# Reading a nanobody interface with a bacterial toxin

Target, a bacterial toxin or one domain of it: MKPFNWNHIKNQQLIEDRQISFEDILFFIQKGRLLDDIEHPNKTKYLNQRVFVVEVDEYAYLVPYIESDNEIFLKTVIPSRKATKQYLGGKS

Starting nanobody (VHH): QVQLVESGGGLVQAGGSLRLACIASGRTSSIRLMAWFRQAPGKEREFVAAITWIGGITYYGESVKGRFTISRDNAKNTVYLQMNRLKPEDTAVYFCAAGERVNRGNLGPSNMDFWGQGTQVTVSS

Predicted complex (target, then binder):
Amino acid sequence: MKPFNWNHIKNQQLIEDRQISFEDILFFIQKGRLLDDIEHPNKTKYLNQRVFVVEVDEYAYLVPYIESDNEIFLKTVIPSRKATKQYLGGKS
Amino acid sequence: QVQLVESGGGLVQAGGSLRLACIASGRTSSIRLMAWFRQAPGKEREFVAAITWIGGITYYGESVKGRFTISRDNAKNTVYLQMNRLKPEDTAVYFCAAGERVNRGNLGPSNMDFWGQGTQVTVSS
Repeated sequence: MKPFNWNHIKNQQLIEDRQISFEDILFFIQKGRLLDDIEHPNKTKYLNQRVFVVEVDEYAYLVPYIESDNEIFLKTVIPSRKATKQYLGGKS
Repeated sequence: QVQLVESGGGLVQAGGSLRLACIASGRTSSIRLMAWFRQAPGKEREFVAAITWIGGITYYGESVKGRFTISRDNAKNTVYLQMNRLKPEDTAVYFCAAGERVNRGNLGPSNMDFWGQGTQVTVSS
């Protein structure tokens, strides 16, 4: 597996602002909470970016990333009401 | 753009084990999911197992959970299916498949973008 990396200042901002870190994202991916891995929906603005959809505590988070030969670089973590409805559907 | 070649099929007695391999070639950087399906004569393709390209997350069909293990070798672009405690009902052609996205809610054949030719697995009683 390619190593994961990120901007450490951005990670600190996520911890302070949203109480979630990139390390948390990796933990939940490893626990089988990866709901999807897709091309970024805005291909014109975010060419060559992809998005992890990750479940954390019954809520879906979008994690834009760039894959290179050497690493998976995580850009940010975005809580998403739309993704939560789409992937977690609410209840059955 | 992506070619998948299965190997490791054959004849094995019930209770035995077999290891399938699937080698991906071509434009493999687009792959996000690798999966195994199987098809017995006169039946539809059945999902067996899948593994995500990133994170190594595994999914299993109910009939194989606990007996089959999917794994990936990053260096070889190869996915393996270790099949233990084989039963006659596991007899089928096993197909490797690959998808350009992970869609956990739909691991069916329609979500797969590339397919291999299949390898026969026969389990005798």

The target site spans strands (Leu35 to Ile38, Arg50, Phe52, Tyr65, Glu67, Ile72), helices (Ile29, Gln30, Tyr87) and loops (Met1, Phe4, Gly32, Leu34). Numbering runs sequentially along each chain and follows no antibody scheme.

All structures are computer models, and every outcome is a prediction from scoring them, with nothing measured. Each variant is built on, and compared with, the best design so far, called the incumbent. The first incumbent is the starting nanobody, which cannot be placed reliably on the target.

## 1. R104K+L107Y

What happens when the binder's CDR3 takes lysine for Arg104 and tyrosine for Leu107?

Result: R104K+L107Y outperforms the start in silico and becomes the incumbent. A defined pose emerges, with Lys104 resting on target Leu35, pairing backbones with it and hydrogen-bonding to the backbone of target Gly32. Tyr107 makes no lasting contact. Lysine has the visible role, but neither replacement is tested alone.

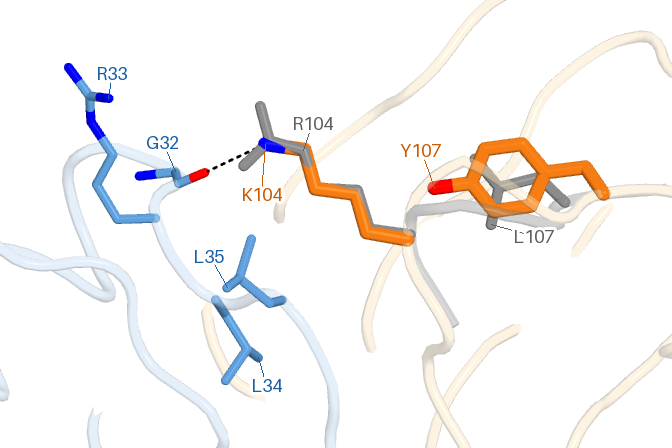
R104K+L107Y near target Gly32, Leu34 and Leu35, with old side chains gray, new ones orange and target residues blue. Here and below, any dashes link polar atoms that lie close in one sampled model; a bond that most other predictions lack is treated as absent in the text.

## 2. R101K

Can lysine stand in for the binder's Arg101 in CDR3?

Result: R101K ranks lower, so arginine stays. Arg101 forms a salt bridge with target Asp36, lies against Ile38 and hydrogen-bonds to Tyr87, whereas the lysine variant has no dependable pose. Both are positive, so the reach and multiple hydrogen-bond donors of arginine's guanidinium group probably matter.

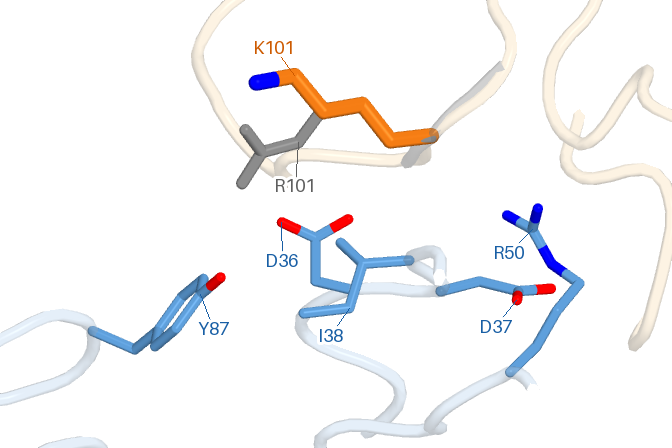
R101K beside target Asp36, Ile38 and Tyr87.

## 3. R32Q+I57S

How does the binder fare with glutamine at CDR1 position 32 and serine at CDR2 position 57?

Result: R32Q+I57S scores far below the incumbent and is dropped. Binder Arg32 forms salt bridges with target Asp37 and Glu67, hydrogen-bonds to Tyr65, and packs against Asp37 and the like-charged Arg50. Binder Ile57 covers target Gly32 and Leu34. The variant cannot be placed with confidence, which could reflect the lost charge, the lost nonpolar surface or both.

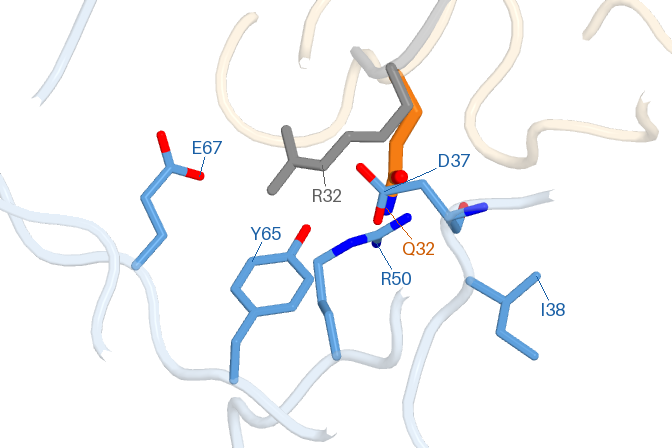
R32Q near target Asp37, Arg50, Tyr65 and Glu67, with the variant laid onto the earlier pose.

## 4. R32Q

What does glutamine at binder position 32 do by itself?

Result: With R32Q, computed binding goes down sharply, and the incumbent stands. The pose is uncertain even with Ile57 intact. Glutamine can hydrogen-bond, but it is shorter and neutral, so it cannot reproduce the salt bridges to target Asp37 and Glu67. The separate effect of I57S remains unknown.

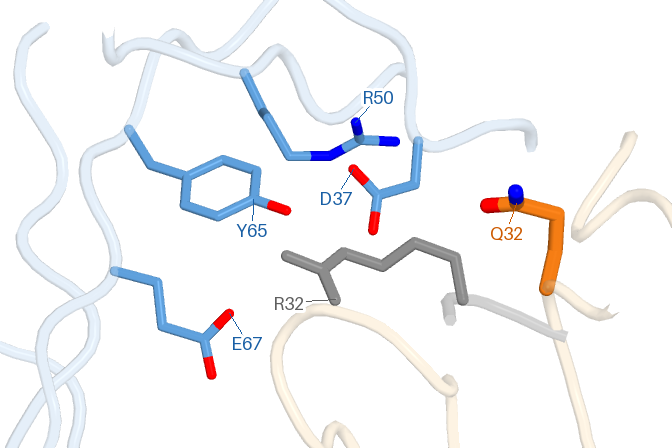
R32Q among target Asp37, Arg50, Tyr65 and Glu67.

## 5. R32F+V102H

What follows from putting rings at binder positions 32 and 102?

Result: R32F+V102H underperforms by a wide margin in silico and is discarded. No reliable pose remains. Phenylalanine offers none of Arg32's polar bonds. In CDR3, Val102 normally sits against target Asp36 and Asp37, with its backbone hydrogen-bonded to Asp36. Histidine might crowd that spot, though the two effects cannot be separated.

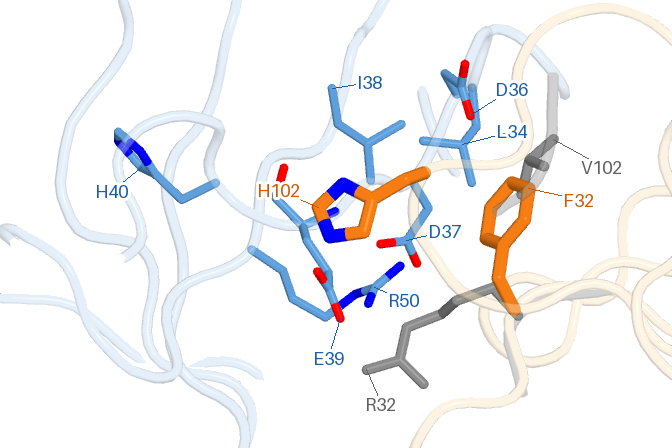
R32F+V102H near target Asp36, Asp37 and Arg50, with the variant superimposed on the earlier pose.

## 6. R32K

How does lysine compare with arginine at binder position 32?

Result: R32K ranks far lower, and Arg32 is retained. Although the charge is conserved, the binder's placement becomes uncertain. Lysine's single amino group is probably less able than a broad guanidinium to engage target Asp37, Glu67 and Tyr65 together.

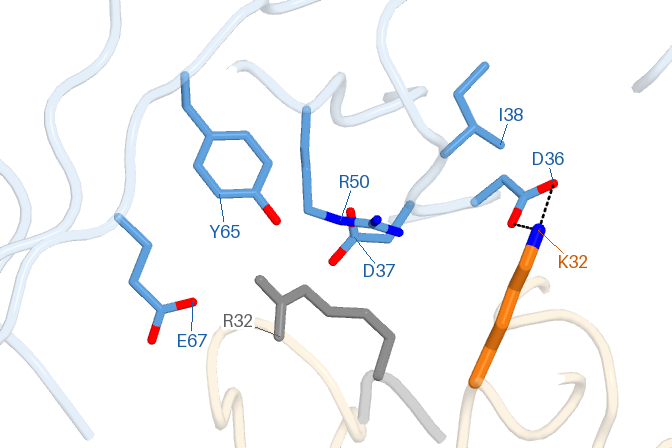
R32K with target Asp37, Arg50, Tyr65 and Glu67.

## 7. G56L

Does it matter if the binder's Gly56, in CDR2, becomes leucine?

Result: G56L scores about level with the incumbent and is not adopted. Neither residue touches the target consistently, so the added nonpolar surface apparently finds no partner.

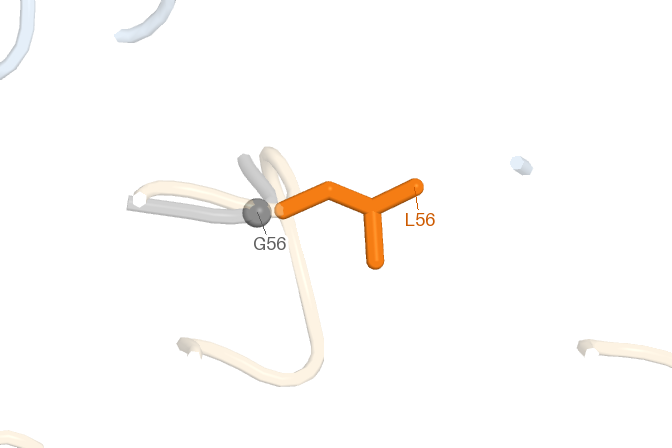
G56L, with no target residue near enough to draw.

## 8. V102S

What is the effect of a small polar serine at binder position 102?

Result: V102S makes the modelled interaction much weaker, so valine stays. The variant lacks a trustworthy pose. Serine has the same backbone groups for bonding to target Asp36, which suggests that valine's branched side chain matters, either by packing against Asp36 and Asp37 or by favoring an extended backbone.

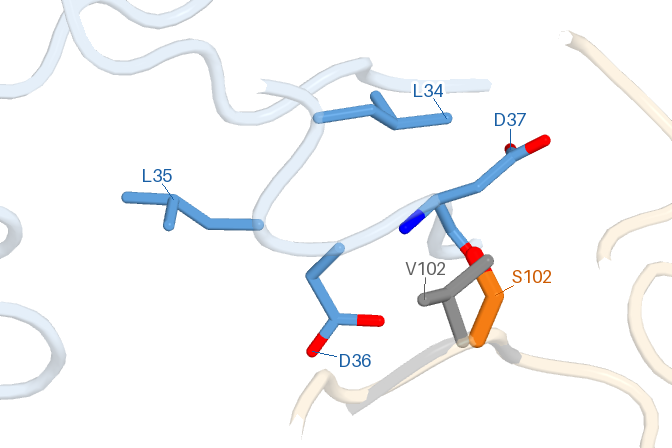
V102S alongside target Leu34 through Asp37.

## 9. I54M

How does methionine serve in place of the binder's Ile54 in CDR2?

Result: I54M scores far below the incumbent and is set aside. Ile54 nestles among target Phe4, Phe52, Tyr65 and Ile72, while the methionine variant has no clear placement. Both side chains are hydrophobic, so this largely aromatic patch seems to prefer a compact, branched shape to a long, flexible one.

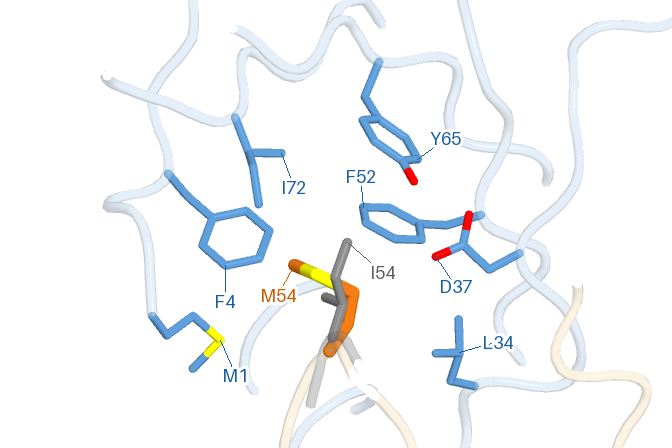
I54M among target Phe4, Phe52, Tyr65 and Ile72.

## 10. V102K

What if binder position 102 carries a positive lysine?

Result: Computed binding falls steeply with V102K, leaving the incumbent in place. Target Asp36 and Asp37 might look like natural partners, yet no convincing pose replaces valine's contacts with them. Taken with serine, this suggests that fit matters more here than complementary charge.

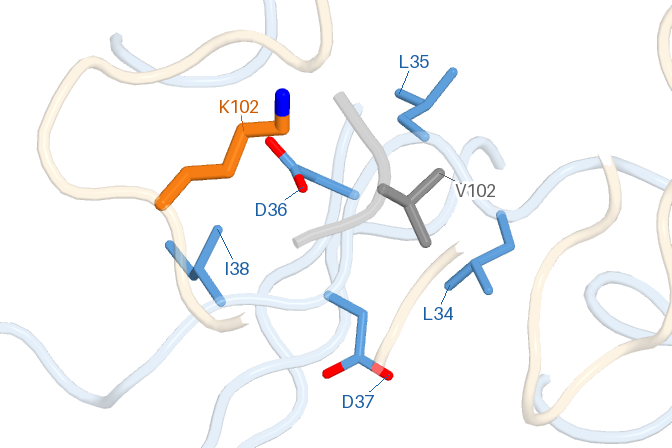
V102K near target Asp36 and Asp37, with the variant laid onto the earlier pose.

## 11. S29D+I54H

How does the binder respond to aspartate at CDR1 position 29 plus histidine at 54?

Result: S29D+I54H ranks far lower and is not kept. Binder Ser29 only grazes target Glu67, whereas Ile54 occupies the hydrophobic patch. Aspartate could repel Glu67, and polar histidine could suit the patch poorly. With two replacements and an uncertain pose, neither explanation is established.

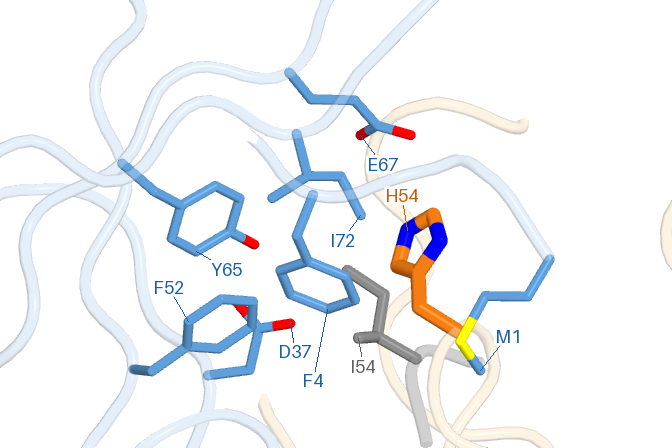
I54H near target Phe4, Phe52, Tyr65 and Ile72, with the variant overlaid on the earlier pose.

## 12. G55V+E100K

What comes of valine at the binder's CDR2 position 55 and lysine at CDR3 position 100?

Result: Computed binding goes up with G55V+E100K, the new incumbent. Gly55 merely brushes target Met1 and Ile29, but Val55 packs against Phe4, Ile29 and Gln30. Binder position 100 keeps its backbone hydrogen bond to target Arg50 despite the charge reversal.

Meanwhile, binder Ile54 loses contact with target Phe52 and Tyr65, and binder Ile57 with target Leu34. Valine's packing may outweigh those losses, or added positive charge may suit the acidic site; the pair shares the credit.

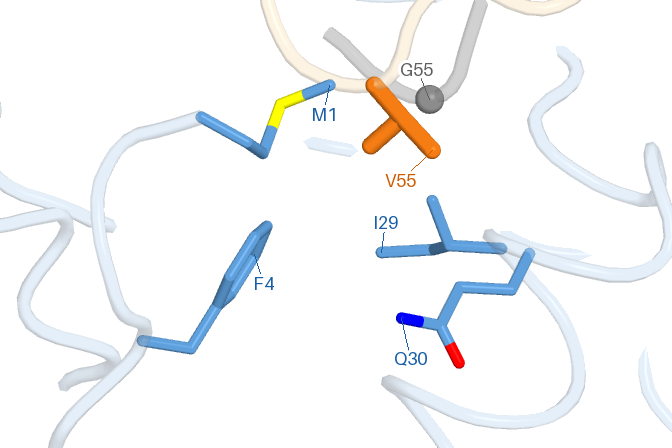
G55V beside target Met1, Phe4, Ile29 and Gln30.

## 13. I57L

Does exchanging the binder's Ile57 for its isomer leucine change anything?

Result: I57L ranks higher and is carried forward. Ile57 touches target Gln30 and Gly32, while Leu57 lies on Gly32 and Leu34. Binder Val55 also gives up its contact with target Gln30. Branching farther from the backbone plausibly helps leucine meet the nonpolar side chain of Leu34.

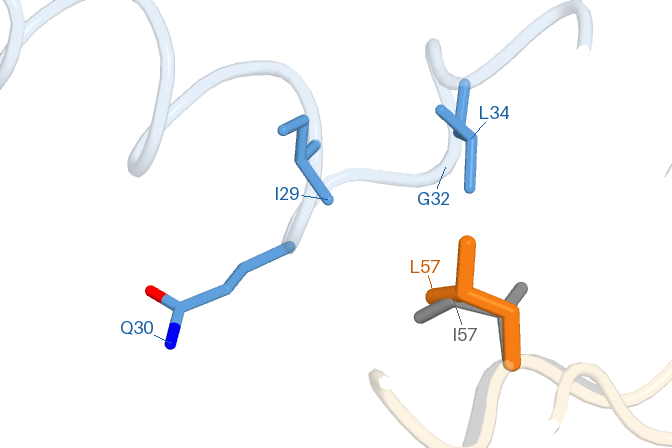
I57L next to target Gln30, Gly32 and Leu34.

## 14. R32K+N103G

How does this incumbent take lysine at 32 together with glycine at CDR3 position 103?

Result: R32K+N103G underperforms heavily in silico, and neither replacement is kept. The pose shifts. Lys32 trades arginine's network for a salt bridge with target Asp36 and a hydrogen bond to the Asp37 backbone. Asn103's backbone bond to target Asp36 gives way to a backbone pairing between Gly103 and target Leu35.

In CDR2, Ile54 leaves target Phe4 and Ile72 for Asp37, Val55 gains target Phe52, and Leu57 moves from target Gly32 to Ile29. Setting isoleucine against a charged residue is probably a poor exchange.

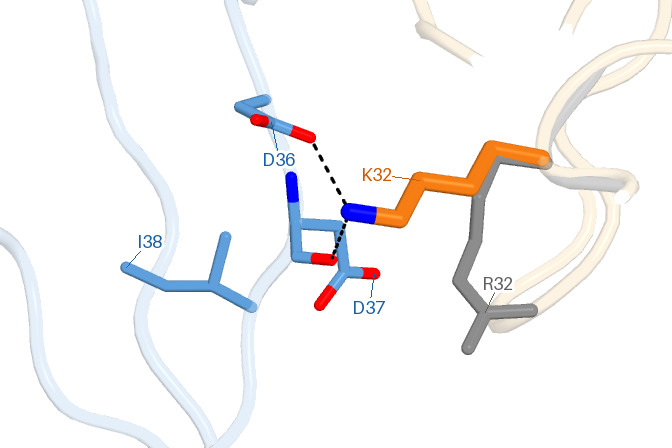
R32K near target Asp36, Asp37 and Ile38, with the old binder laid onto the new pose.

## 15. R32K

What does R32K do alone in the present incumbent?

Result: The modelled interaction gets weaker with R32K, so arginine remains. Lys32 still packs against target Asp37 and Arg50 and pairs with Glu67, but loses the Asp37 salt bridge and the Tyr65 hydrogen bond. Renewed packing by Ile54 on target Phe52 and Tyr65, and by Val55 on target Gln30, apparently fails to compensate.

The penalty is milder than in variant 6, perhaps because the intervening replacements steady the pose. It is also milder than in variant 14, implying that N103G adds a cost, at least alongside Lys32.

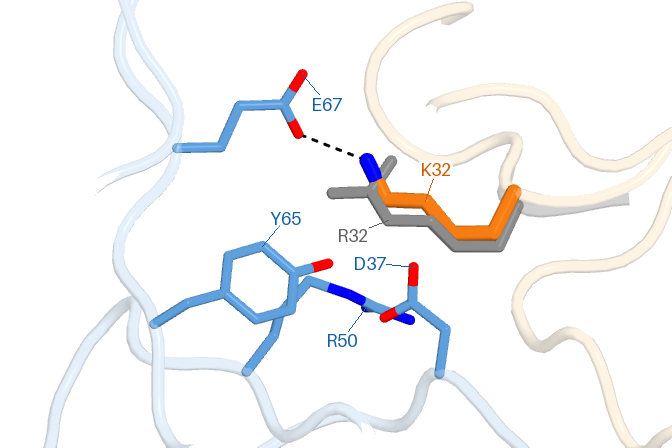
R32K amid target Asp37, Arg50, Tyr65 and Glu67.

## 16. L57H

How does histidine perform at binder position 57?

Result: L57H scores far below the incumbent, which keeps leucine. His57 hydrogen-bonds to the backbone of target Gln30 and touches Gln30 and Gly32, but leucine's contact with Leu34 is gone. The new bond may not repay the lost hydrophobic packing and the cost of stripping water from a polar ring.

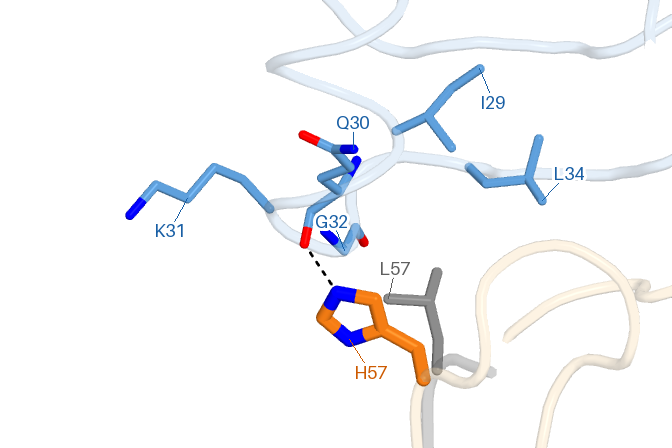
L57H beside target Gln30, Gly32 and Leu34.

## 17. G99R

What happens when arginine replaces the binder's Gly99 in CDR3?

Result: G99R scores above the incumbent and takes its place. Neither residue makes a persistent target contact, so the contacts do not explain the gain. An effect on loop shape or overall charge is possible.

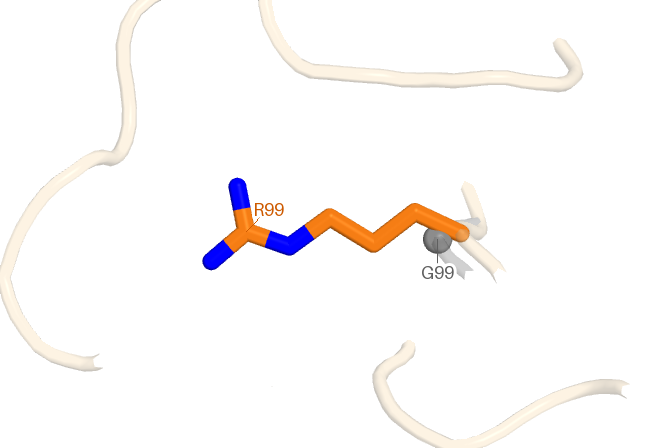
G99R, with no target residue within drawing range.

## The best design and what the predictions favor

Final sequence: QVQLVESGGGLVQAGGSLRLACIASGRTSSIRLMAWFRQAPGKEREFVAAITWIVGLTYYGESVKGRFTISRDNAKNTVYLQMNRLKPEDTAVYFCAARKRVNKGNYGPSNMDFWGQGTQVTVSS

This design carries G55V+I57L+G99R+E100K+R104K+L107Y. It ranks far higher than the start, and its interface is predicted with confidence.

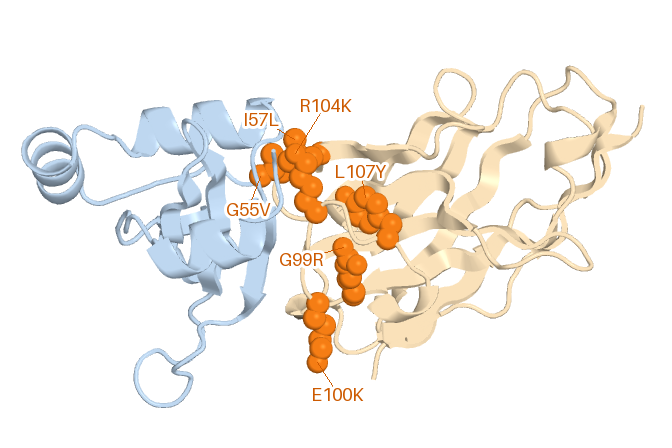
The final complex, with the target pale blue, the binder pale orange and side chains that differ from the start as orange spheres.

The predictions favor two binder arginines facing the target's acidic residues. Arg32 links target Asp37, Glu67 and Tyr65, while Arg101 engages target Asp36, Ile38 and Tyr87.

In CDR3, they favor close backbone contact. The main chain of Lys100 bonds to target Arg50, that of Val102 to Asp36 and Asp37, that of Asn103 to Asp36, and that of Lys104 to Leu35. Position 102 does best with compact valine, and the Lys104 side chain reaches the backbone of target Gly32.

In CDR2, they favor branched nonpolar side chains: Ile54 against target Phe4 and Ile72, Val55 against target Ile29, and Leu57 against target Gly32 and Leu34. Binder Arg99 and Tyr107 are retained without a clear contact role.

The predictions argue against replacing Arg32 or Arg101, even with lysine, and against serine or lysine at 102, methionine at 54 and histidine at 57. At this site, they favor side chains that match in shape as well as in charge or hydrophobicity.